The target is a DUF3499 domain-containing protein from Streptomyces.

Target sequence: MDRQQILDSRDWEPGICFRHPCKGEVSTAHVETIRPPAGGIQDIRACEECVLAMEEERAAARLRLAEGADRAPHGGS

Starting antibody Fv, numbered sequentially along each chain: VH: EVQLVESGGGLVQPGGSLRLSCAASEFTISSYAMSWVRQAPGKGLEWVSVISTSGTTYYADSVKGRFTISRDSSKNTLYLQMNSLRAEDTAVYYCARQRFPSAFDYWGQGTLVTVSS VL: DIQMTQPPSPLFASVGDRVTITCRASQSINNYLAWYQQKPGKAPKLLIYKASTLESGVPSRFSGSGSETEFTLTISSLQPDDFATYYCQQAFSSTATFGQGTKVEIK

Co-folded model of the target and the binder:
Amino acid sequence: MDRQQILDSRDWEPGICFRHPCKGEVSTAHVETIRPPAGGIQDIRACEECVLAMEEERAAARLRLAEGADRAPHGGS
Amino acid sequence: EVQLVESGGGLVQPGGSLRLSCAASEFTISSYAMSWVRQAPGKGLEWVSVISTSGTTYYADSVKGRFTISRDSSKNTLYLQMNSLRAEDTAVYYCARQRFPSAFDYWGQGTLVTVSS
Amino acid sequence: DIQMTQPPSPLFASVGDRVTITCRASQSINNYLAWYQQKPGKAPKLLIYKASTLESGVPSRFSGSGSETEFTLTISSLQPDDFATYYCQQAFSSTATFGQGTKVEIK
């Protein structure tokens, strides 16, 4: 999936990026819902740049896990 | 190629109802935010409604309570149910697919709705 | 709601002219602005999104600039195919808003 498709397939609303609050209000997409220890529900939203960076990290992590799985079964001694 | 084809327009009396359809091809309609945009004869573009990928809906104030946007994933089709129609609803109705963040990259050719006595 | 204002229509121009169309937003929309071209009897066509990003297949003579509240669409050298109506649209909120359009007509 290319970068434009990643962006176009998301729901975008004005908001504050969780990593870049100094940008002020920009278009943000939902990335996670969390329950903080103090209670309630918190919606984590990210700007265009963060959404793309997070997708790159997820793809890289999947590749590392696949490479680790391939080595483990054959690594005797 | 992405295609959007509207249908269901026609002549209706004030207070009447119509349901517009927009059949999508070459993409999954529920994977994109989808909108209806209308254009009265000789006038500019007016956004009408959107349904997001999550199914959240928004409406222009001029149509709230009268129009309902929906989709059917099994038919890959977007709908606009229009009730309590008024003369000022007379327009060509387009369906459009969203381009990040809320622009529209693909449009149908439109279907004409005429509300007249 | 965010109001989008375009200058009075029509704008008269000749082939080869540099044409500039402006658009003003009633509040800051960052760079979330789109431009569309529409010819009579046809659906609008996306030209530019995010104020300055050219949609695929759009000729490079089209360009967009601006941010916050003031935006400009520029056609560097008007071609016969460019006589049309141009709309700006704020793409910031979930409820889109269009300008009233600027028609480019032959001088």
């Amino acid at each position: 999936m290319d970068r434009q498709q990643i962006l176009d397939s998301r729901d975008w609303e004005p908001g504050i990026c969780f990593r870049h609050p100094c940008k002020g209000e920009v278009s943000t997409a939902h990335v996670e819902t969390i329950r903080p220890p103090a209670g309630g529900i918190q919606d984590i939203r990210a700007c265009e740049e963060c959404v793309l960076a997070m997708e790159e990290e997820r793809a890289a992590a999947r590749l590392r896990l696949a490479e680790g799985a391939d080595r483990a079964p054959h690594g005797g001694s | 190629e992405v295609q959007l084809v509207e249908s269901g327009g026609g002549l209706v009396q004030p207070g009447g109802s119509l349901r517009l359809s927009c059949a999508a091809s070459e993409f999954t309609i529920s994977s994109y935010a989808m909108s209806w945009v209308r254009q009265a004869p000789g006038k500019g573009l007016e956004w009408v409604s959107v349904i997001s990928t999550s199914g959240t809906t928004y409406y222009a104030d001029s149509v709230k309570g009268r129009f309902t946007i929906s989709r059917d994933s099994s038919k890959n089709t977007l709908y606009l149910q229009m009730n309590s129609l008024r003369a000022e609803d007379t327009a060509v109705y387009y369906c459009a697919r969203q381009r990040f963040p809320s622009a529209f990259d693909y449009w149908g050719q439109g279907t004409l709705v005429t509300v007249s006595s | 709601d965010i109001q989008m204002t375009q200058p009075p229509s029509p704008l008269f121009a000749s082939v080869g002219d540099r044409v500039t169309i402006t658009c003003r937003a009633s509040q800051s929309i960052n760079n979330y602005l789109a431009w569309y071209q529409q010819k009579p009897g046809k659906a609008p066509k996306l030209l530019i999104y995010k104020a300055s990003t050219l949609e695929s297949g759009v000729p490079s003579r089209f360009s967009g600039s601006g941010s916050e509240t003031e935006f400009t669409l520029t056609i560097s050298s008007l071609q016969p195919d460019d006589f049309a109506t141009y709309y700006c649209q704020q793409a910031f909120s979930s409820t889109a808003t269009f300008g009233q359009g600027t028609k480019v007509e032959i001088k």

Nothing here has been tested at the bench: all structures and all effects on binding are computational predictions.

The first variant combines heavy-chain S102T with light-chain Y32W/Y49R and is predicted to destabilize the complex severely. In the starting design, light-chain Y32, in CDR-L1, lies against target V26 and S27 and hydrogen-bonds to the S27 backbone. Tryptophan keeps only the packing against S27. Light-chain Y49, a framework residue, both rests against and hydrogen-bonds to target Q4, which arginine merely grazes. Heavy-chain S102, in CDR-H3, has a marginal contact with target W12 that threonine does not sustain. The two lost tyrosines are the likeliest causes, although their contributions cannot be separated. The starting design is retained.

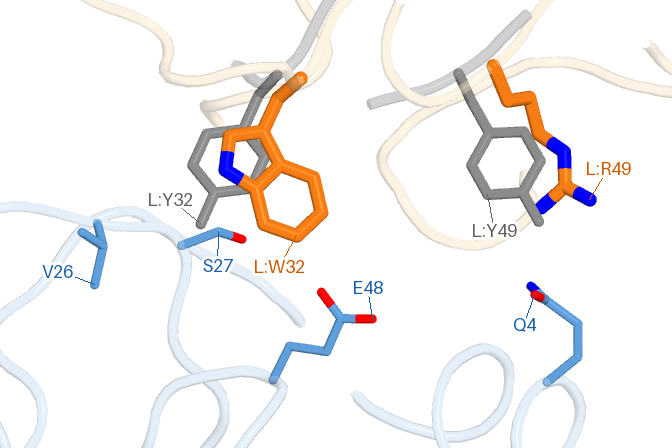
Light-chain Y32W/Y49R near target Q4, V26, S27 and E48, with old side chains in gray, new ones in orange and target residues in blue. Dashes in these pictures mark polar contacts in a single prediction; only those that persist from model to model count as bonds in the text.

Light-chain Y32E, made alone, gives a much poorer predicted binder. The variant cannot be placed reliably on the target, so its contacts are unknown. Glutamate has no ring to lay against target V26 and S27 and, at neutral pH, cannot donate a hydrogen bond as the tyrosine hydroxyl can. Its charge may also be unwelcome near an acidic target surface.

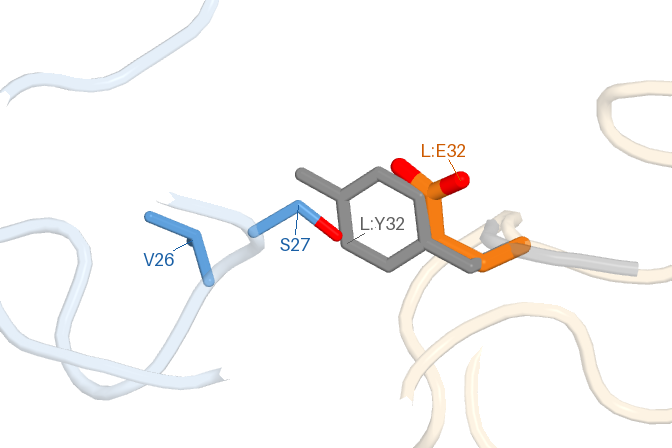
Light-chain Y32E beside target V26 and S27.

For light-chain Y32I, the predicted effect is strongly negative, and the binding mode is again uncertain. Isoleucine is hydrophobic and uncharged, but it is shorter than tyrosine, branched and unable to hydrogen-bond through its side chain. Nonpolar bulk alone therefore seems insufficient against target V26 and S27.

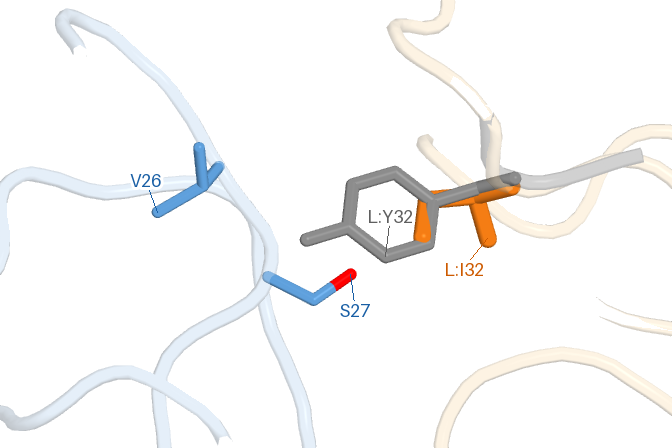
Light-chain Y32I, laid onto the earlier design's pose, with target V26 and S27.

Heavy-chain S54P/F100L together with light-chain A91T is predicted to impair binding greatly. No dependable arrangement of the complex emerges, leaving only the original contacts as a guide. Heavy-chain S54, in CDR-H2, hydrogen-bonds to target D11 through both its backbone and its side chain, and proline has neither an amide hydrogen nor a hydroxyl. Heavy-chain F100, in CDR-H3, nestles against target L7, W12 and E48, while its backbone hydrogen-bonds to D8. Light-chain A91, in CDR-L3, only brushes target S27. Either heavy-chain substitution could plausibly account for the loss.

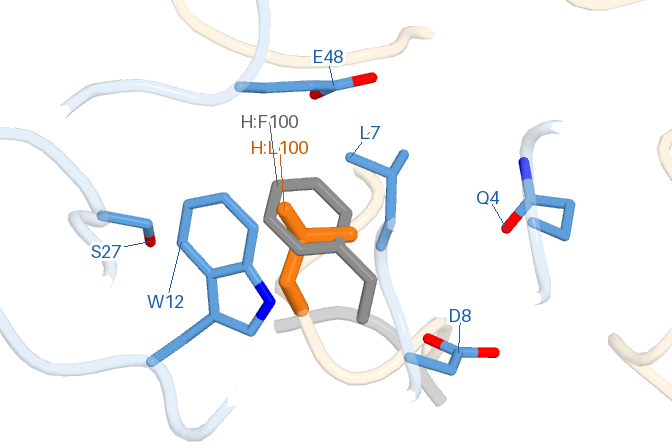
Heavy-chain F100L among target Q4, L7, D8, W12, S27 and E48.

On its own, heavy-chain F100L is predicted to destabilize the complex markedly. This substitution is thus enough to leave the pose unresolved, although that does not clear the other two in the preceding variant. Leucine preserves hydrophobicity but is smaller and lacks a flat face. The phenyl ring probably fills the space bounded by target L7, W12 and E48 better, and may thereby position the backbone for its bond to D8.

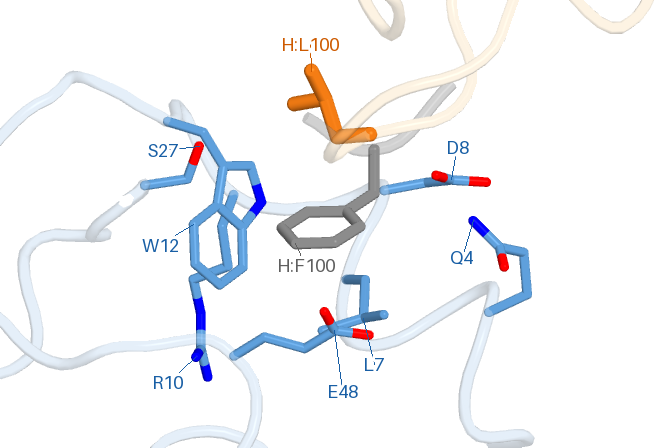
Heavy-chain F100L with surrounding target residues, including L7, D8, W12 and E48.

The variant carrying heavy-chain S31A/S54P and light-chain F92Y is a far poorer predicted binder. Its placement is too uncertain for new contacts to be read. Heavy-chain S31, in CDR-H1, has only a glancing contact with target S9 to lose, whereas proline at heavy-chain position 54 again removes the donors available to target D11. Light-chain F92, in CDR-L3, covers target P14, E25 and V26, where an added hydroxyl might be hard to accommodate. No single substitution can be held responsible.

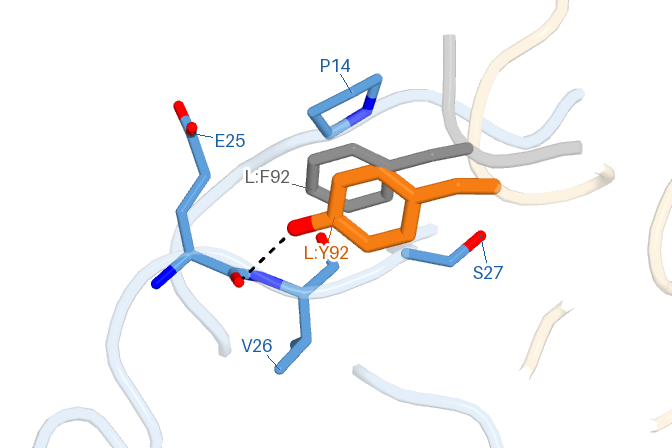
Light-chain F92Y next to target P14, E25, V26 and S27.

Heavy-chain S54T/Q98D/A103P has a large negative predicted effect, with no trustworthy pose. Threonine retains a hydroxyl at position 54 but adds a branch close to target D11. Heavy-chain Q98 lies at the edge of contact with target D8 and R10, so aspartate there could bring negative charge close to D8. Heavy-chain A103 makes no consistent contact, but proline could reshape CDR-H3 and displace the residues that do. All three explanations are conjectural.

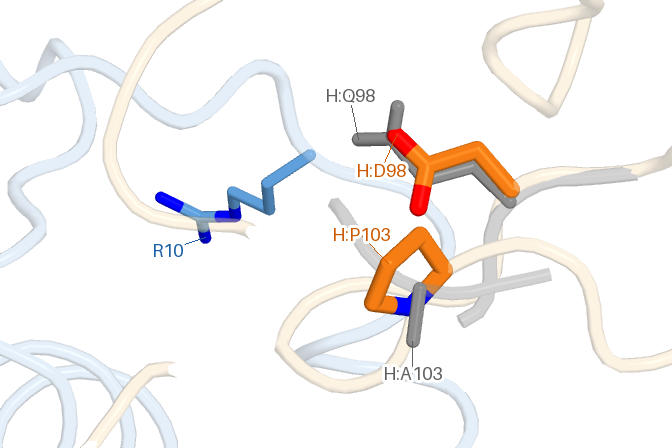
Heavy-chain Q98D/A103P, laid onto the earlier design's pose, with target R10.

The single substitution heavy-chain P101V is predicted to impair binding substantially. The proline, in CDR-H3, sits against target W12 and S27, whereas valine maintains no contact with the target. Since the two side chains are similar in size, the proline ring probably matters both as a compact packing surface and as a restraint on the backbone next to heavy-chain F100.

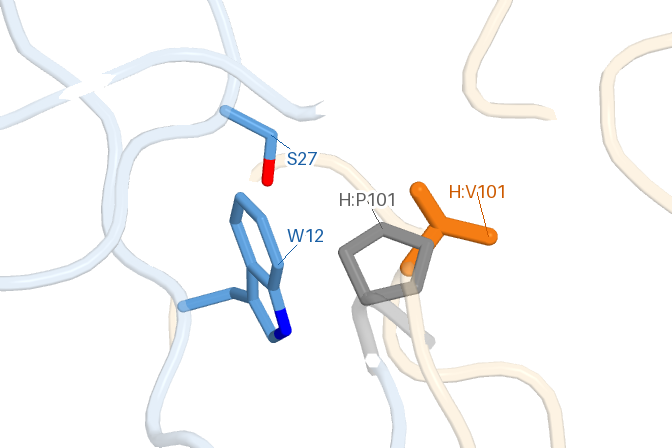
Heavy-chain P101V near target W12 and S27.

With light-chain F92V, the complex is predicted to be much less stable. Of the phenylalanine's partners, target P14, E25 and V26, valine keeps only P14. Its backbone gains a hydrogen bond to target S27, and light-chain S93 settles against P14, but light-chain Y32 loses its bond to the S27 backbone. The smaller side chain appears to let the light-chain loops shift, and the new contacts do not make up for those lost. The starting design remains the best design so far.

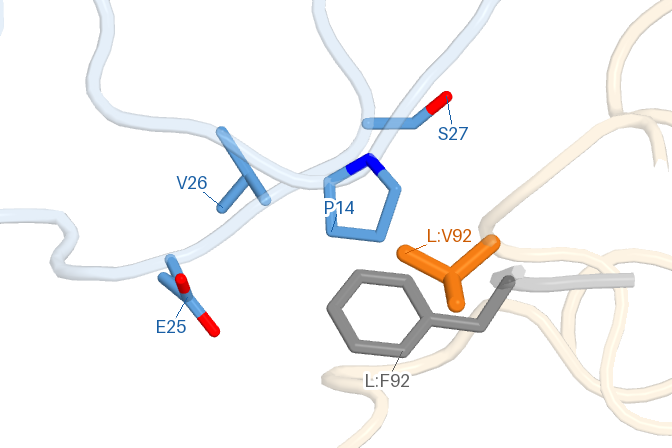
Light-chain F92V with target P14, E25, V26 and S27.

Heavy-chain S54M is predicted to improve binding. Methionine keeps the backbone hydrogen bond to target D11 and gives up the one made by the serine side chain. The hydroxyl is apparently dispensable, perhaps because heavy-chain S52 and T53 also engage D11. Methionine makes no new contact of its own, so its contacts do not explain the gain. This variant becomes the best design so far, and subsequent variants carry S54M.

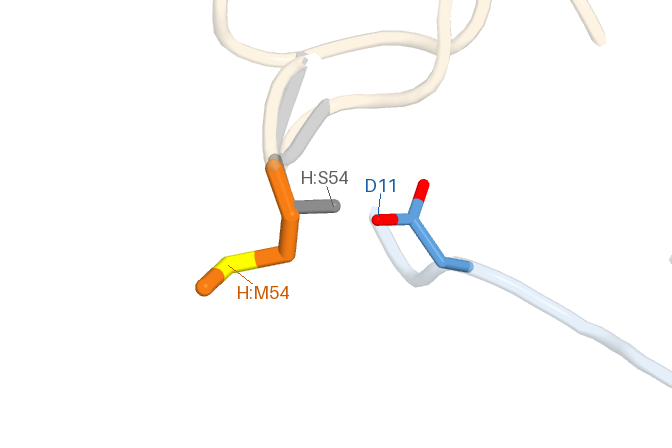
Heavy-chain S54M beside target D11.

Adding heavy-chain S52I/R99K and light-chain Y49F yields a poorer predicted binder. Isoleucine at heavy-chain position 52 still contacts target D11 but cannot hydrogen-bond to it. Heavy-chain R99, in CDR-H3, lies along target Q4 and D8 and forms a salt bridge with D8; lysine, despite its equal charge, only skims these residues. Phenylalanine at light-chain position 49 loses both the hydrogen bond and the packing with target Q4. Elsewhere, light-chain S93 gains contact with target P14, but heavy-chain Y32 leaves S9 and heavy-chain Q98 loses its bonds to the D8 and R10 backbone. Each substitution removes a polar interaction, and the cost may be shared.

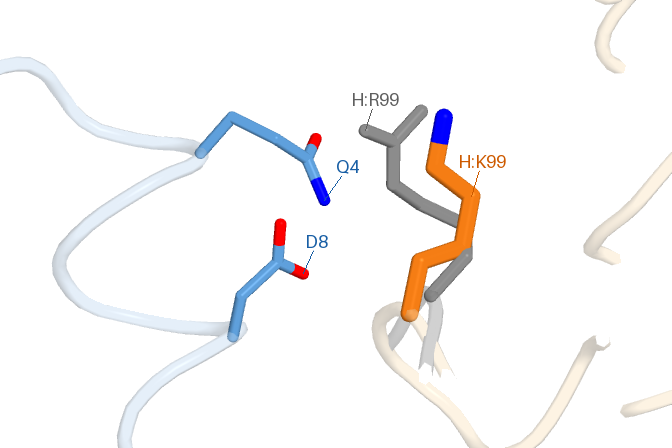
Heavy-chain R99K near target Q4 and D8.

The combination of heavy-chain D105N and light-chain Y32D/A91F is predicted to destabilize the complex. Asparagine removes a negative charge from CDR-H3 close to target D8, which should in principle help. However, aspartate at light-chain position 32 retains only a faint contact with target S27, and phenylalanine at light-chain position 91 finds no lasting partner. Heavy-chain F100 gains packing against target D8, while heavy-chain S52 disengages from D11 and heavy-chain Y58 loses a hydrogen bond to E13. Given the earlier results at light-chain position 32, loss of the tyrosine may mask any benefit of the charge change.

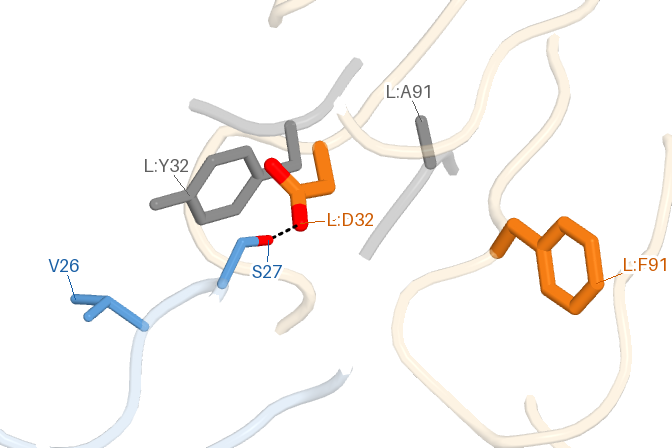
Light-chain Y32D/A91F with target V26 and S27.

The predicted effect of light-chain F92L is sharply negative. Leucine contacts target P14, V26 and S27 but no longer reaches E25. Light-chain S93 moves against P14, and the heavy-chain F100 backbone gains a bond to target Q4. Meanwhile, heavy-chain Y32, Y58 and Q98 lose interactions with target S9, E13 and D8, respectively. Such distant changes suggest that the whole Fv sits differently. As with valine, an aliphatic side chain seems unable to stand in for the ring.

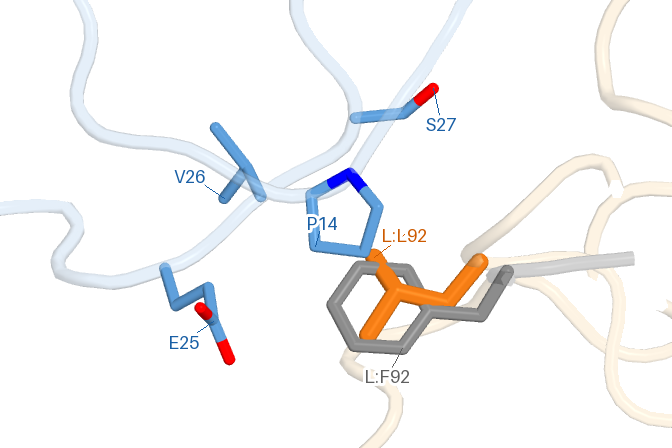
Light-chain F92L against target P14, E25, V26 and S27.

Heavy-chain D105H with light-chain N30P/S93K is predicted to stabilize the complex. Histidine makes no persistent target contact, but it removes the carboxylate that lay near target D8. Light-chain N30, in CDR-L1, grazes target E25 and V26, and proline grazes only E25. Lysine at light-chain position 93, like serine, just brushes target P14. Heavy-chain S52 loses its hydrogen bond to target D11, and no new bond accounts for the gain. Reduced repulsion, a stiffer CDR-L1 and a more positive charge facing an acidic surface are all plausible, but none is tested alone. All three substitutions join heavy-chain S54M in the best design so far.

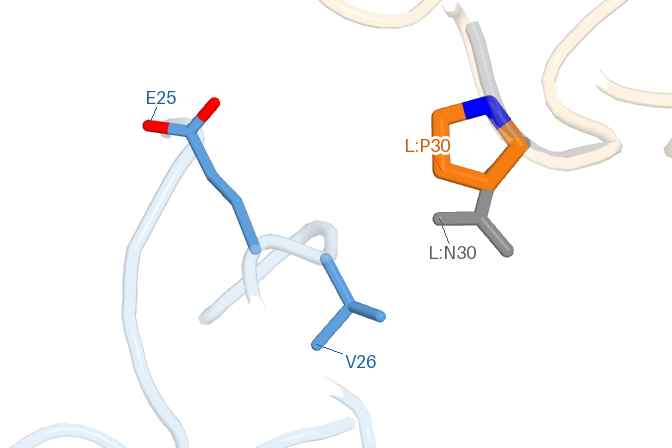
Light-chain N30P near target E25 and V26.

On this background, heavy-chain Y32P/P101Y plus light-chain Y32F is predicted to impair binding severely. Heavy-chain Y32, in CDR-H1, rests on target D8 and S9, whereas proline scarcely reaches D8. Tyrosine at heavy-chain position 101 keeps contact with target S27 and adds a hydrogen bond to E48, but gives up W12. Phenylalanine at light-chain position 32 preserves the packing against target V26 and S27 without the bond to the S27 backbone. Heavy-chain S52 regains its bond to target D11, while heavy-chain Y58 and Q98 lose theirs to E13, D8 and R10. With losses so widespread, the cost of the missing light-chain hydroxyl cannot be isolated.

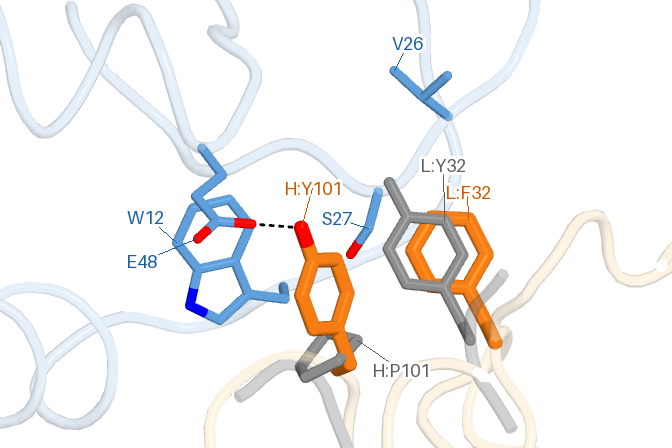
Heavy-chain P101Y and light-chain Y32F with target W12, V26, S27 and E48.

A much poorer predicted binder results from heavy-chain Y32F/F100M with light-chain S94D, and its orientation on the target is not established. Methionine, like leucine, lacks the ring that heavy-chain F100 sets against target L7, W12 and E48. Light-chain S94, in CDR-L3, hydrogen-bonds to target E13 and the W12 backbone, so aspartate would replace a donor with a like charge beside E13. Heavy-chain Y32F, which removes only a hydroxyl near target D8 and S9, looks the mildest change, although the effects are not separable.

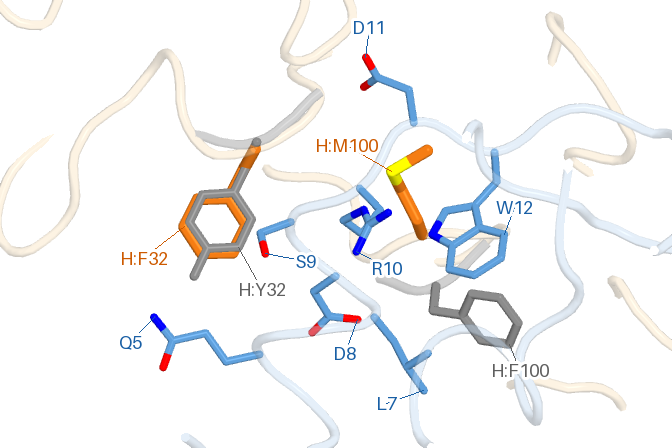
Heavy-chain Y32F/F100M, laid onto the earlier design's pose, with target residues including L7, D8, S9 and W12.

Light-chain Y32H is predicted to destabilize the complex considerably. Histidine stays against target S27 but loses V26 and the bond to the S27 backbone. Heavy-chain P101 also parts from target W12 and S27, and light-chain F92 from E25, although heavy-chain S52 recovers its bond to D11. A shorter ring, even one able to hydrogen-bond, apparently cannot match the reach of tyrosine, which may also support its neighbors.

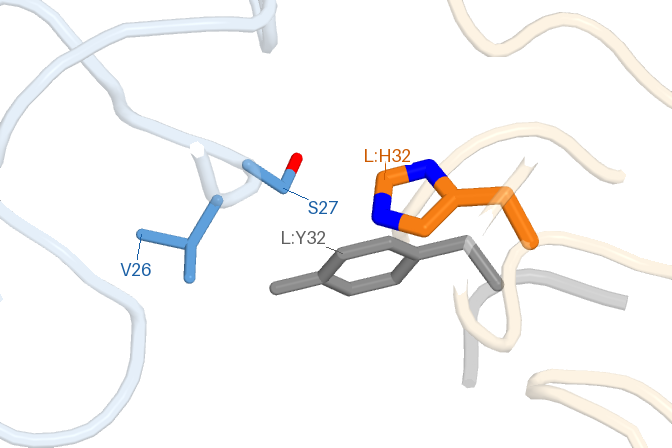
Light-chain Y32H beside target V26 and S27.

The best design overall carries heavy-chain S54M/D105H and light-chain N30P/S93K. It is a far better predicted binder than the starting design, and its interface is modelled with confidence.

Final sequence: VH: EVQLVESGGGLVQPGGSLRLSCAASEFTISSYAMSWVRQAPGKGLEWVSVISTMGTTYYADSVKGRFTISRDSSKNTLYLQMNSLRAEDTAVYYCARQRFPSAFHYWGQGTLVTVSS VL: DIQMTQPPSPLFASVGDRVTITCRASQSIPNYLAWYQQKPGKAPKLLIYKASTLESGVPSRFSGSGSETEFTLTISSLQPDDFATYYCQQAFKSTATFGQGTKVEIK

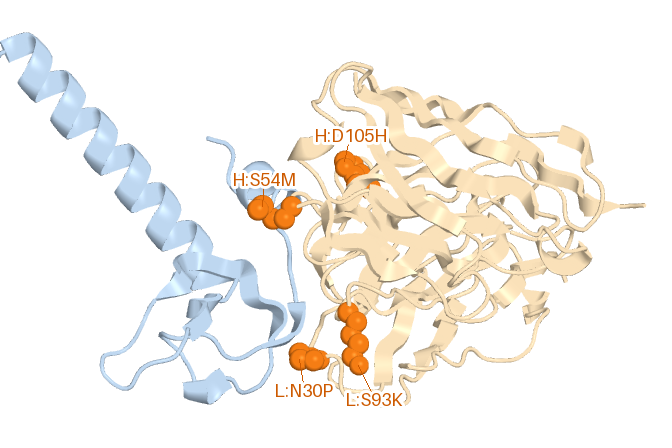
The whole final complex, with the target in pale blue, the binder in pale orange and side chains that differ from the start as orange spheres.

For this target, the predictions favor a core of rings: heavy-chain F100 against target L7, W12 and E48, heavy-chain P101 against W12 and S27, light-chain Y32 against V26 and S27, and light-chain F92 against P14, E25 and V26. Every single substitution tried at these positions carries a large predicted cost. Aliphatic replacements are best avoided, and light-chain position 32 appears to need both a ring and a hydroxyl that reaches the S27 backbone.

Around this core, the modelled interface meets the target's acidic residues with positive charges and hydrogen-bond donors. Heavy-chain R99 pairs with target D8 and light-chain K50 with E48. Heavy-chain T53 and the backbone of M54 engage target D11, heavy-chain Y58 and light-chain S94 engage E13, heavy-chain Q98 bonds to the D8 and R10 backbone, and light-chain Y49 holds Q4. The evidence for keeping these is less direct, since most were changed only in combination or not at all. The predictions favor methionine over serine at heavy-chain position 54 and, more tentatively, avoiding proline there and acidic side chains near target D8 or E13. The predicted gains come from peripheral substitutions that leave the ring contacts and salt bridges intact.